An antibody Fv against [ribosomal protein bS18]-alanine N-acetyltransferase

The target is a [ribosomal protein bS18]-alanine N-acetyltransferase from Eubacteriales. Every structure here is predicted, and effects on binding are computed from those models, not measured.

Target sequence: MIRKAELSDLNAIYEILSKTDDPWTVGVVESELKSESSKAFVYVDDEGAVQGFVDIKILYDEADLMHIAVSEEMRGQGIGAKLLAKAIEEAQDKAIALEVRQSNFKAINLYEKYDFLREGTRKNYYHGEDAVLMWRRK

Starting Fv: VH: EVQLVESGAEVKKPGSSVKVSCKASGGIFSDYFFSWVRQAPGQGLEWMGRILATLDSIRYAQKFQGRVTITADESTSTAYMELSSLRSEDTAVYYCARGSGNEDVDGMAYWGQGTTVTVSS VL: QSALTQPASVSGSLGQSVTISCTGTSSDVEYHSYVSWYQQHPGKAPNLMIYDTIRISGVSNRFSGSKSGNTASLTISGLQAEDEADYYCSSPEGNQPLVFGGGTKLTVL

The two are predicted to dock like this:
Amino acid sequence: MIRKAELSDLNAIYEILSKTDDPWTVGVVESELKSESSKAFVYVDDEGAVQGFVDIKILYDEADLMHIAVSEEMRGQGIGAKLLAKAIEEAQDKAIALEVRQSNFKAINLYEKYDFLREGTRKNYYHGEDAVLMWRRK
Amino acid sequence: EVQLVESGAEVKKPGSSVKVSCKASGGIFSDYFFSWVRQAPGQGLEWMGRILATLDSIRYAQKFQGRVTITADESTSTAYMELSSLRSEDTAVYYCARGSGNEDVDGMAYWGQGTTVTVSS
Amino acid sequence: QSALTQPASVSGSLGQSVTISCTGTSSDVEYHSYVSWYQQHPGKAPNLMIYDTIRISGVSNRFSGSKSGNTASLTISGLQAEDEADYYCSSPEGNQPLVFGGGTKLTVL
Repeated sequence: MIRKAELSDLNAIYEILSKTDDPWTVGVVESELKSESSKAFVYVDDEGAVQGFVDIKILYDEADLMHIAVSEEMRGQGIGAKLLAKAIEEAQDKAIALEVRQSNFKAINLYEKYDFLREGTRKNYYHGEDAVLMWRRK
Repeated sequence: EVQLVESGAEVKKPGSSVKVSCKASGGIFSDYFFSWVRQAPGQGLEWMGRILATLDSIRYAQKFQGRVTITADESTSTAYMELSSLRSEDTAVYYCARGSGNEDVDGMAYWGQGTTVTVSS
Repeated sequence: QSALTQPASVSGSLGQSVTISCTGTSSDVEYHSYVSWYQQHPGKAPNLMIYDTIRISGVSNRFSGSKSGNTASLTISGLQAEDEADYYCSSPEGNQPLVFGGGTKLTVL
């Protein structure tokens, strides 16, 4: 089940993100959950545990996919794709941008399946790695 | 259990259209990509296009752009492919295929039995 | 100009290994490492064997996928008679969401 993220989810979200290649500090997570321009969602399993997170920042005419992650134990069950679809729905007709590590082929493939296209490379490294800039334009 | 059941074989005249259906079971229909792939006799596989109903996301292969229309009916869990302005070279088996829903291995994991479409005068 | 290039045929004897290549063009897909492999026996629908380099559940460990540069490879070790089939690679390429290679007929001698 996907629902809006709440401040009570802070620690669960932090734990999921801390195990990714792009961890956020607990302060960044809290800041995003409090942001008026951000729409954040969690995936909750049948036992009520938070197992996934997506954050999309909605601007006037564009959106930025800020982060998406699924707990290690729940990967491979389509949760990432459902979170991505939810973020796309929330962006409505707006173009969506994201950055992703060029070595993260699994994420890039998922984004391409959801109509994101590679449109550039950003030289601001992810720990010594270039990012691929991707856009979904409607 | 995932099953994709396609409509029966069709014989068509040049210039007409064909609409093939693919009824799906297993999982929530709108959560999966449904693709159409055809294979002419003795030839290889050709990807025609795909649909994801939850986002109304439809993509077509460039070769078929303008002649193919892919749709879905969530209420009947059925995907459709319509090919217009048929020619003899459109004689083929038309397959529907569904993704697994697992983004780690989300190729075309499930296939229908194929629908033979014969275009002849 | 975009296509996935496969050899038209390969052959091997029972118990040997064979490798089937799948090469994209250098223009729009040269960097895409995301290639899937399908097996098709005569008169049957294709069967997904490998997604990228990940073997699909239930597929024999005799099948393995690898990639290097603009080329993906399917290696089949310990060839058995039932491995005789057509094999297709697929990948996004250029502005196409998905294309198939031309297919490779594997003959087991």

HC and LC mark the binder's heavy and light chains, and residues without either label belong to the target. Numbering is sequential along each chain.

The starting design sits across two helical stretches of the target and their adjoining loops. HC F33, HC L52 and HC L55 gather around Y114, while HC R50, HC S57 and HC R59 make polar contacts with D115. CDR-H3 hydrogen-bonds to the backbone between G76 and G80 and forms salt bridges with K106 and K113. The light chain lies along F105, N109 and E112.

The first candidate combines HC R50K, HC G101A and HC E103L, and is predicted to bind far worse than the start. HC R50 originally pairs with D115 and bonds to the K113 backbone, while HC G101 and HC E103 hold the backbone around G78. The candidate has no reliable pose, so the cause is uncertain, but leucine cannot make glutamate's side-chain hydrogen bonds.

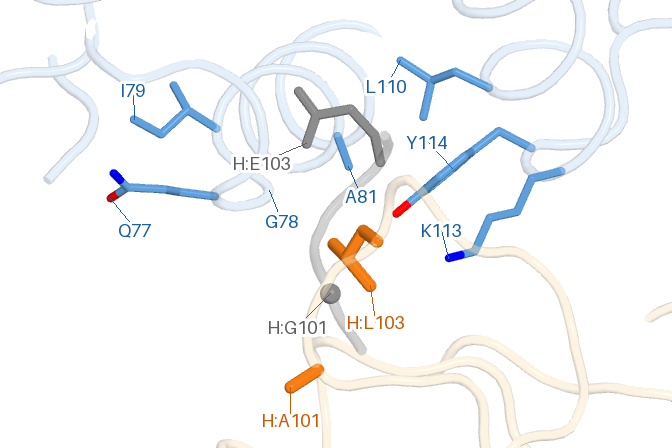
HC E103L and HC G101A near G78, I79 and A81, with old side chains gray, new ones orange and target residues blue. Dashes in these pictures mark polar contacts in a single prediction; only those that persist from model to model count as bonds in the text.

With HC T54Y, HC E103T and LC Y34L, the predicted effect is negative. In the current lead, HC T54 only grazes E89, HC E103 reaches G78 and G80, and LC Y34 rests on N109. Threonine may be too short to reach that backbone, although the new placement is too uncertain to show it.

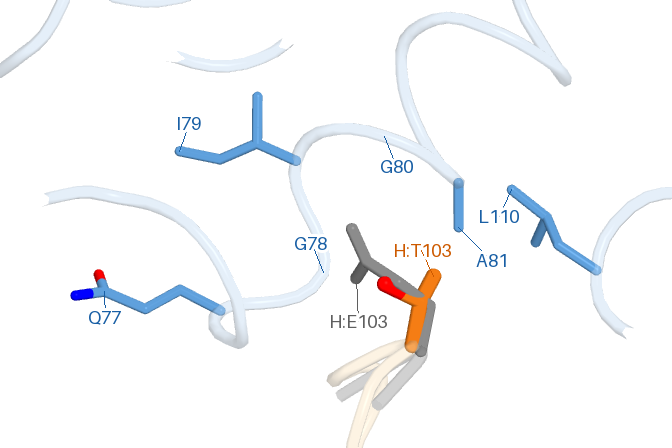
HC E103T beside G78, I79 and G80.

Next come HC S57T and HC D104G, and the modelled interface deteriorates sharply. HC S57 hydrogen-bonds to D115 in the current lead, and HC D104 forms a salt bridge with K106. Glycine removes that charge and may loosen CDR-H3, but no dependable structure emerges to separate the changes.

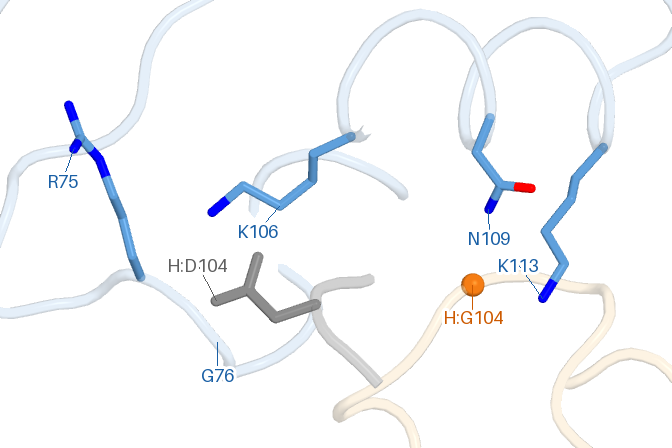
HC D104G near K106 and N109, overlaid on the earlier pose.

A candidate carrying HC F33Y, HC L52F and HC G101F is predicted to bind much worse. All three changes add bulk, either in the packing around Y114 or where HC G101 meets G78 backbone to backbone. Crowding is a reasonable inference, with no trustworthy pose to confirm it.

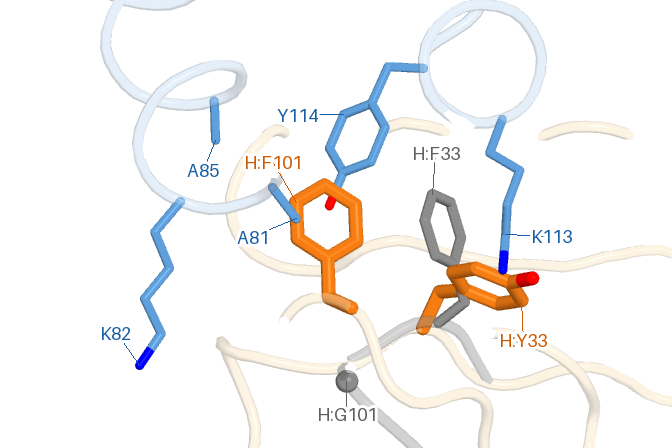
HC G101F and HC F33Y near A81, K113 and Y114, overlaid on the earlier pose.

Combining HC F33Y with HC R59Y and LC S33T has a strongly negative predicted effect. Tyrosine cannot replace the salt bridge from HC R59 to D115. The other changes add a hydroxyl to the ring lying on K113 and Y114, and a methyl group beside F105. The resulting contacts are unresolved.

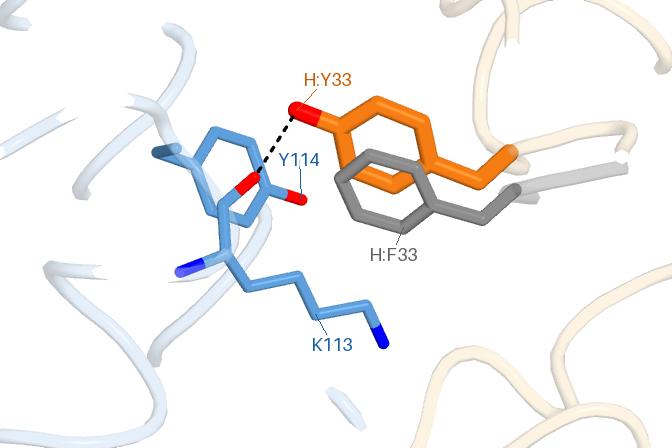
HC F33Y beside K113 and Y114.

Under HC R59K, HC E103R and LC S33I, the modelled interface deteriorates greatly. The original residues touch D115, the G78 loop and F105, respectively. Reversing the charge of HC E103 may be costly because G80 lies at the start of a helix, where exposed backbone amides tend to favor an acid. The model cannot place this candidate with confidence, and the starting design remains the current lead.

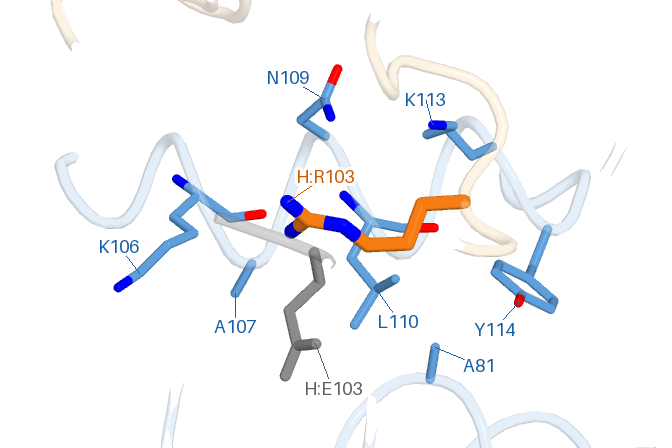
HC E103R near K106, L110 and K113, overlaid on the earlier pose.

The candidate with HC T54I, HC S57T and LC P92R is predicted to bind better. In CDR-L3, LC P92 has no lasting contact, whereas the long arginine side chain lies against K113, on which HC D106 now also packs. HC I54 brushes A85 as well as E89. HC T57 trades the hydrogen bond to D115 for glancing contact with D115 and R136, and HC D104 loses its salt bridge to K106. Closer packing around K113 may outweigh these losses, though no change is isolated. All three carry forward as the current lead.

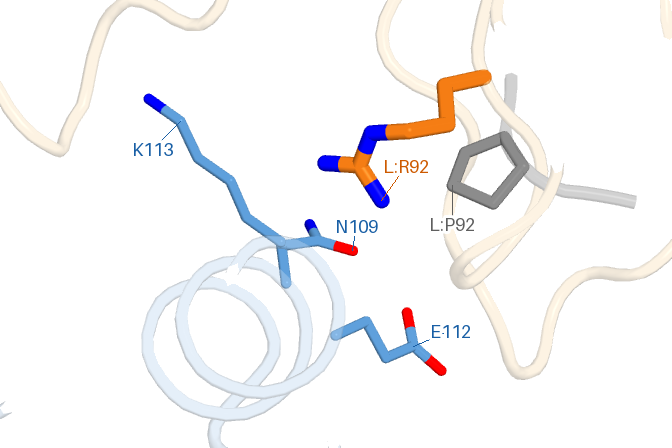
LC P92R beside N109, E112 and K113.

Adding HC N102L, LC H32M and LC N95H gives a large negative predicted effect. In the current lead, HC N102 bonds to the G76 backbone, LC H32 leans on F105, and LC N95 rests against L117. Leucine lacks the amide for that bond, which may contribute, but the candidate's own contacts cannot be read reliably.

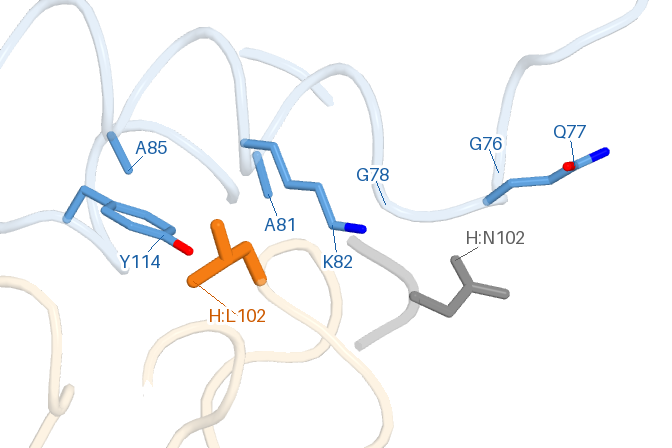
HC N102L near G76, Q77 and G78, overlaid on the earlier pose.

When HC R50T is paired with LC N95H, the modelled interface deteriorates severely. HC R50 only skims K113 in the current lead, so its direct contacts explain little, and no credible new pose appears. Its charge may still matter, or histidine may fit poorly near L117.

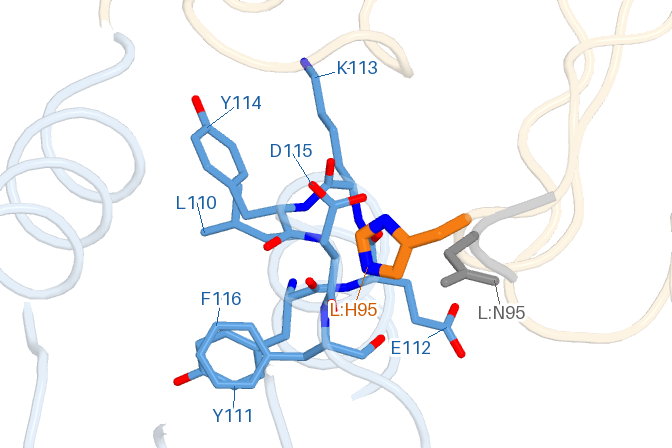
LC N95H near E112, D115 and F116, overlaid on the earlier pose.

With HC T57S, LC E30G and LC R92K, the design is predicted to bind far worse. Serine restores the starting residue beside D115. LC E30 bonds to R118 through its backbone, which glycine could make more mobile, and lysine keeps the charge of LC R92 but lacks its flat guanidinium group for packing near K113. Without a settled pose, these remain possibilities.

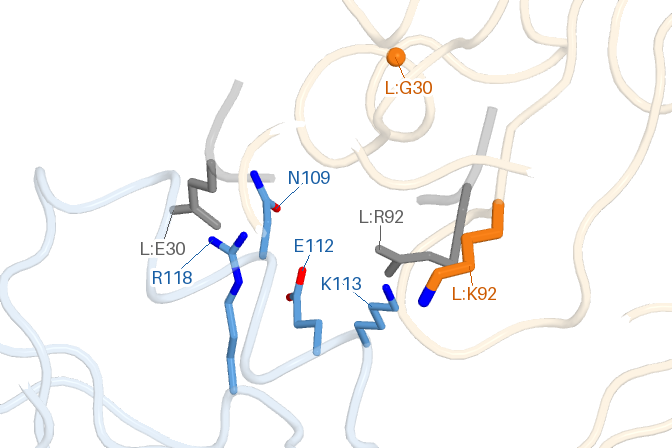
LC R92K and LC E30G with N109, E112, K113 and R118.

For HC N102T, LC H32W and LC Y34W together, the predicted effect is strongly negative. Threonine shortens the polar reach toward G76, and the tryptophans put larger rings where CDR-L1 already meets F105 and N109. Either could disturb the fit, but the placement is too doubtful to tell.

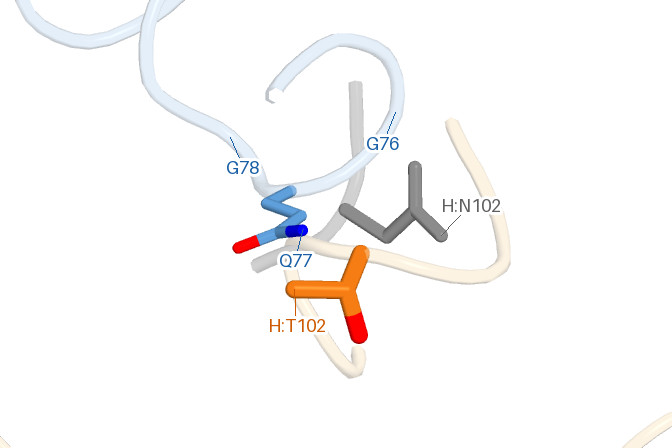
HC N102T beside G76, Q77 and G78, overlaid on the earlier pose.

When HC T57S is paired with LC S33I, the modelled interface improves greatly. HC S57 regains its hydrogen bond to D115, perhaps because an unbranched side chain orients its hydroxyl more freely. Neither LC S33 in the current lead nor the new isoleucine keeps a steady target contact, so any contribution there is probably indirect. Elsewhere, HC I54 takes over from HC L55 against E89, and LC N95 gains hydrogen bonds to the backbone of E112 and F116. Each change has also appeared in an unfavorable combination, and neither earns sole credit. This candidate becomes the current lead.

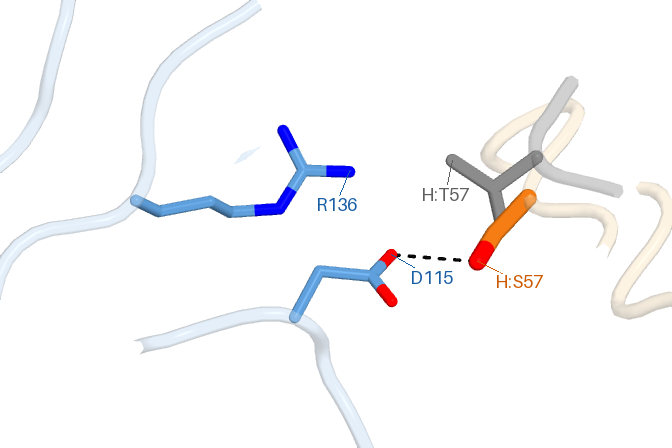
HC T57S beside D115 and R136.

A candidate with HC N102T and HC E103N is predicted to bind much worse. In the current lead, these neighbors hold the backbone at G76, G78 and G80. Both replacements are polar but shorter, suggesting that reach, and perhaps charge, matters here. No firm pose is available to check this.

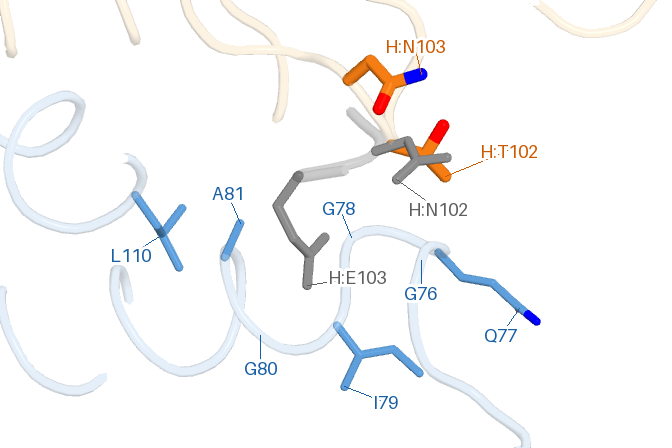
HC E103N and HC N102T near G76, G78 and G80, overlaid on the earlier pose.

Changes HC R50H and LC R92T have a large negative predicted effect. HC R50 holds D115 and the K113 backbone in the current lead, while LC R92 bonds to N109 and lies along K113. Neither replacement stays in contact, probably because both are too short. HC D106 also stops packing on K113, and LC N95 loses its backbone bonds. New contacts from HC D31 to K82 and from HC D104 to K106 do not compensate.

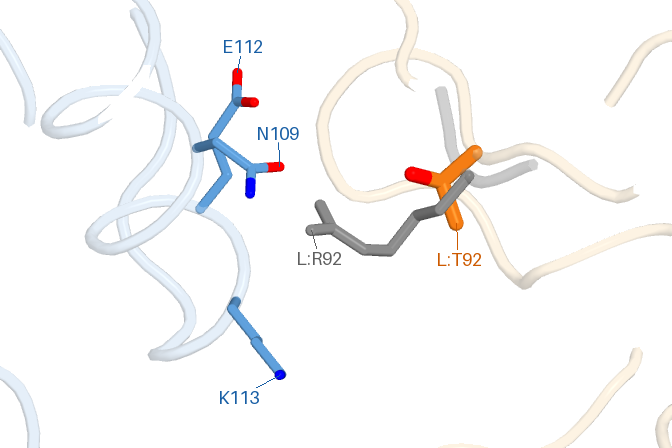
LC R92T beside N109, E112 and K113.

With HC L52I, HC R59K and LC R92K, the modelled interface deteriorates sharply. HC I52 still meets Y114, and HC K59 keeps the salt bridge to D115 but loses the bond to the E112 backbone. LC K92 bonds to that backbone in place of contacting N109 and K113. HC D31 gains a salt bridge to K82, but packing between HC I54 and E89 is lost, as are bonds from LC Y34 to K106 and LC N95 to E112. Charge alone seems not to replace arginine's shape and hydrogen bonding, though the isoleucine may share the blame.

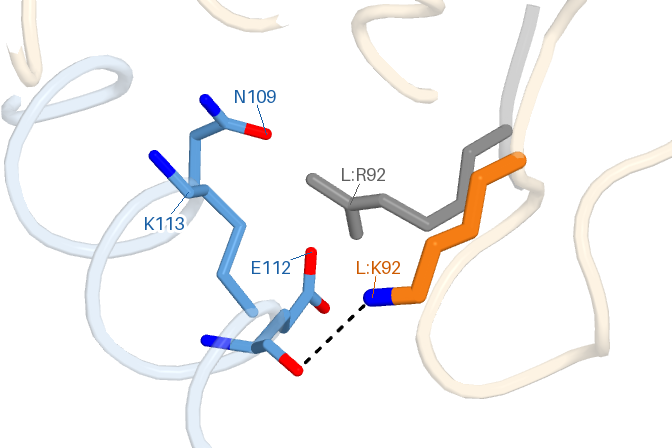
LC R92K beside N109, E112 and K113.

The best design overall carries HC T54I, LC S33I and LC P92R, with HC S57 restored. It is predicted to bind far better than the start, and its interface is modelled with confidence.

Final Fv: VH: EVQLVESGAEVKKPGSSVKVSCKASGGIFSDYFFSWVRQAPGQGLEWMGRILAILDSIRYAQKFQGRVTITADESTSTAYMELSSLRSEDTAVYYCARGSGNEDVDGMAYWGQGTTVTVSS VL: QSALTQPASVSGSLGQSVTISCTGTSSDVEYHIYVSWYQQHPGKAPNLMIYDTIRISGVSNRFSGSKSGNTASLTISGLQAEDEADYYCSSREGNQPLVFGGGTKLTVL

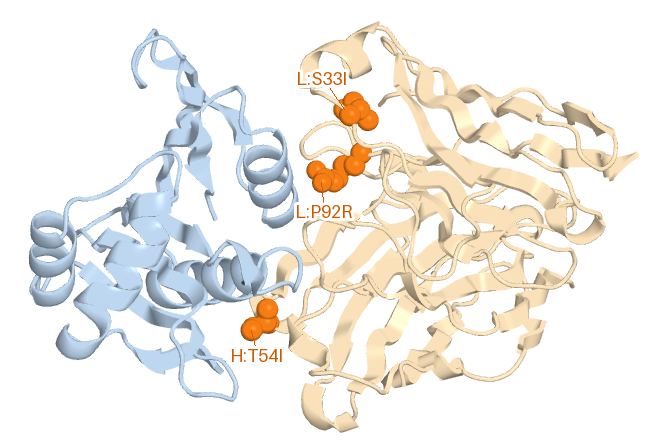
The whole final complex, with the target pale blue, the binder pale orange and side chains that differ from the start as orange spheres.

Because every candidate combines changes, preferences at single positions are inferences. The predictions favor hydrophobic packing around Y114 from HC F33, HC L52 and HC L55, with HC I54 against E89. At D115 they favor the arginines HC R50 and HC R59 and the small hydroxyl of HC S57. K113 suits an acid, HC D106, together with the long side chain of LC R92. The backbone from G76 to G80 suits the amide of HC N102 and the carboxylate of HC E103. Around F105 and N109, the favored design places the polar rings of LC H32, LC Y34 and LC Y51, while the amide of LC N95 holds the backbone of E112 and F116.

The predictions argue against replacing the interface arginines, even with lysine, and against shortening HC N102 or HC E103 or removing their polarity. They also discourage extra bulk at HC G101 and in the packing around Y114.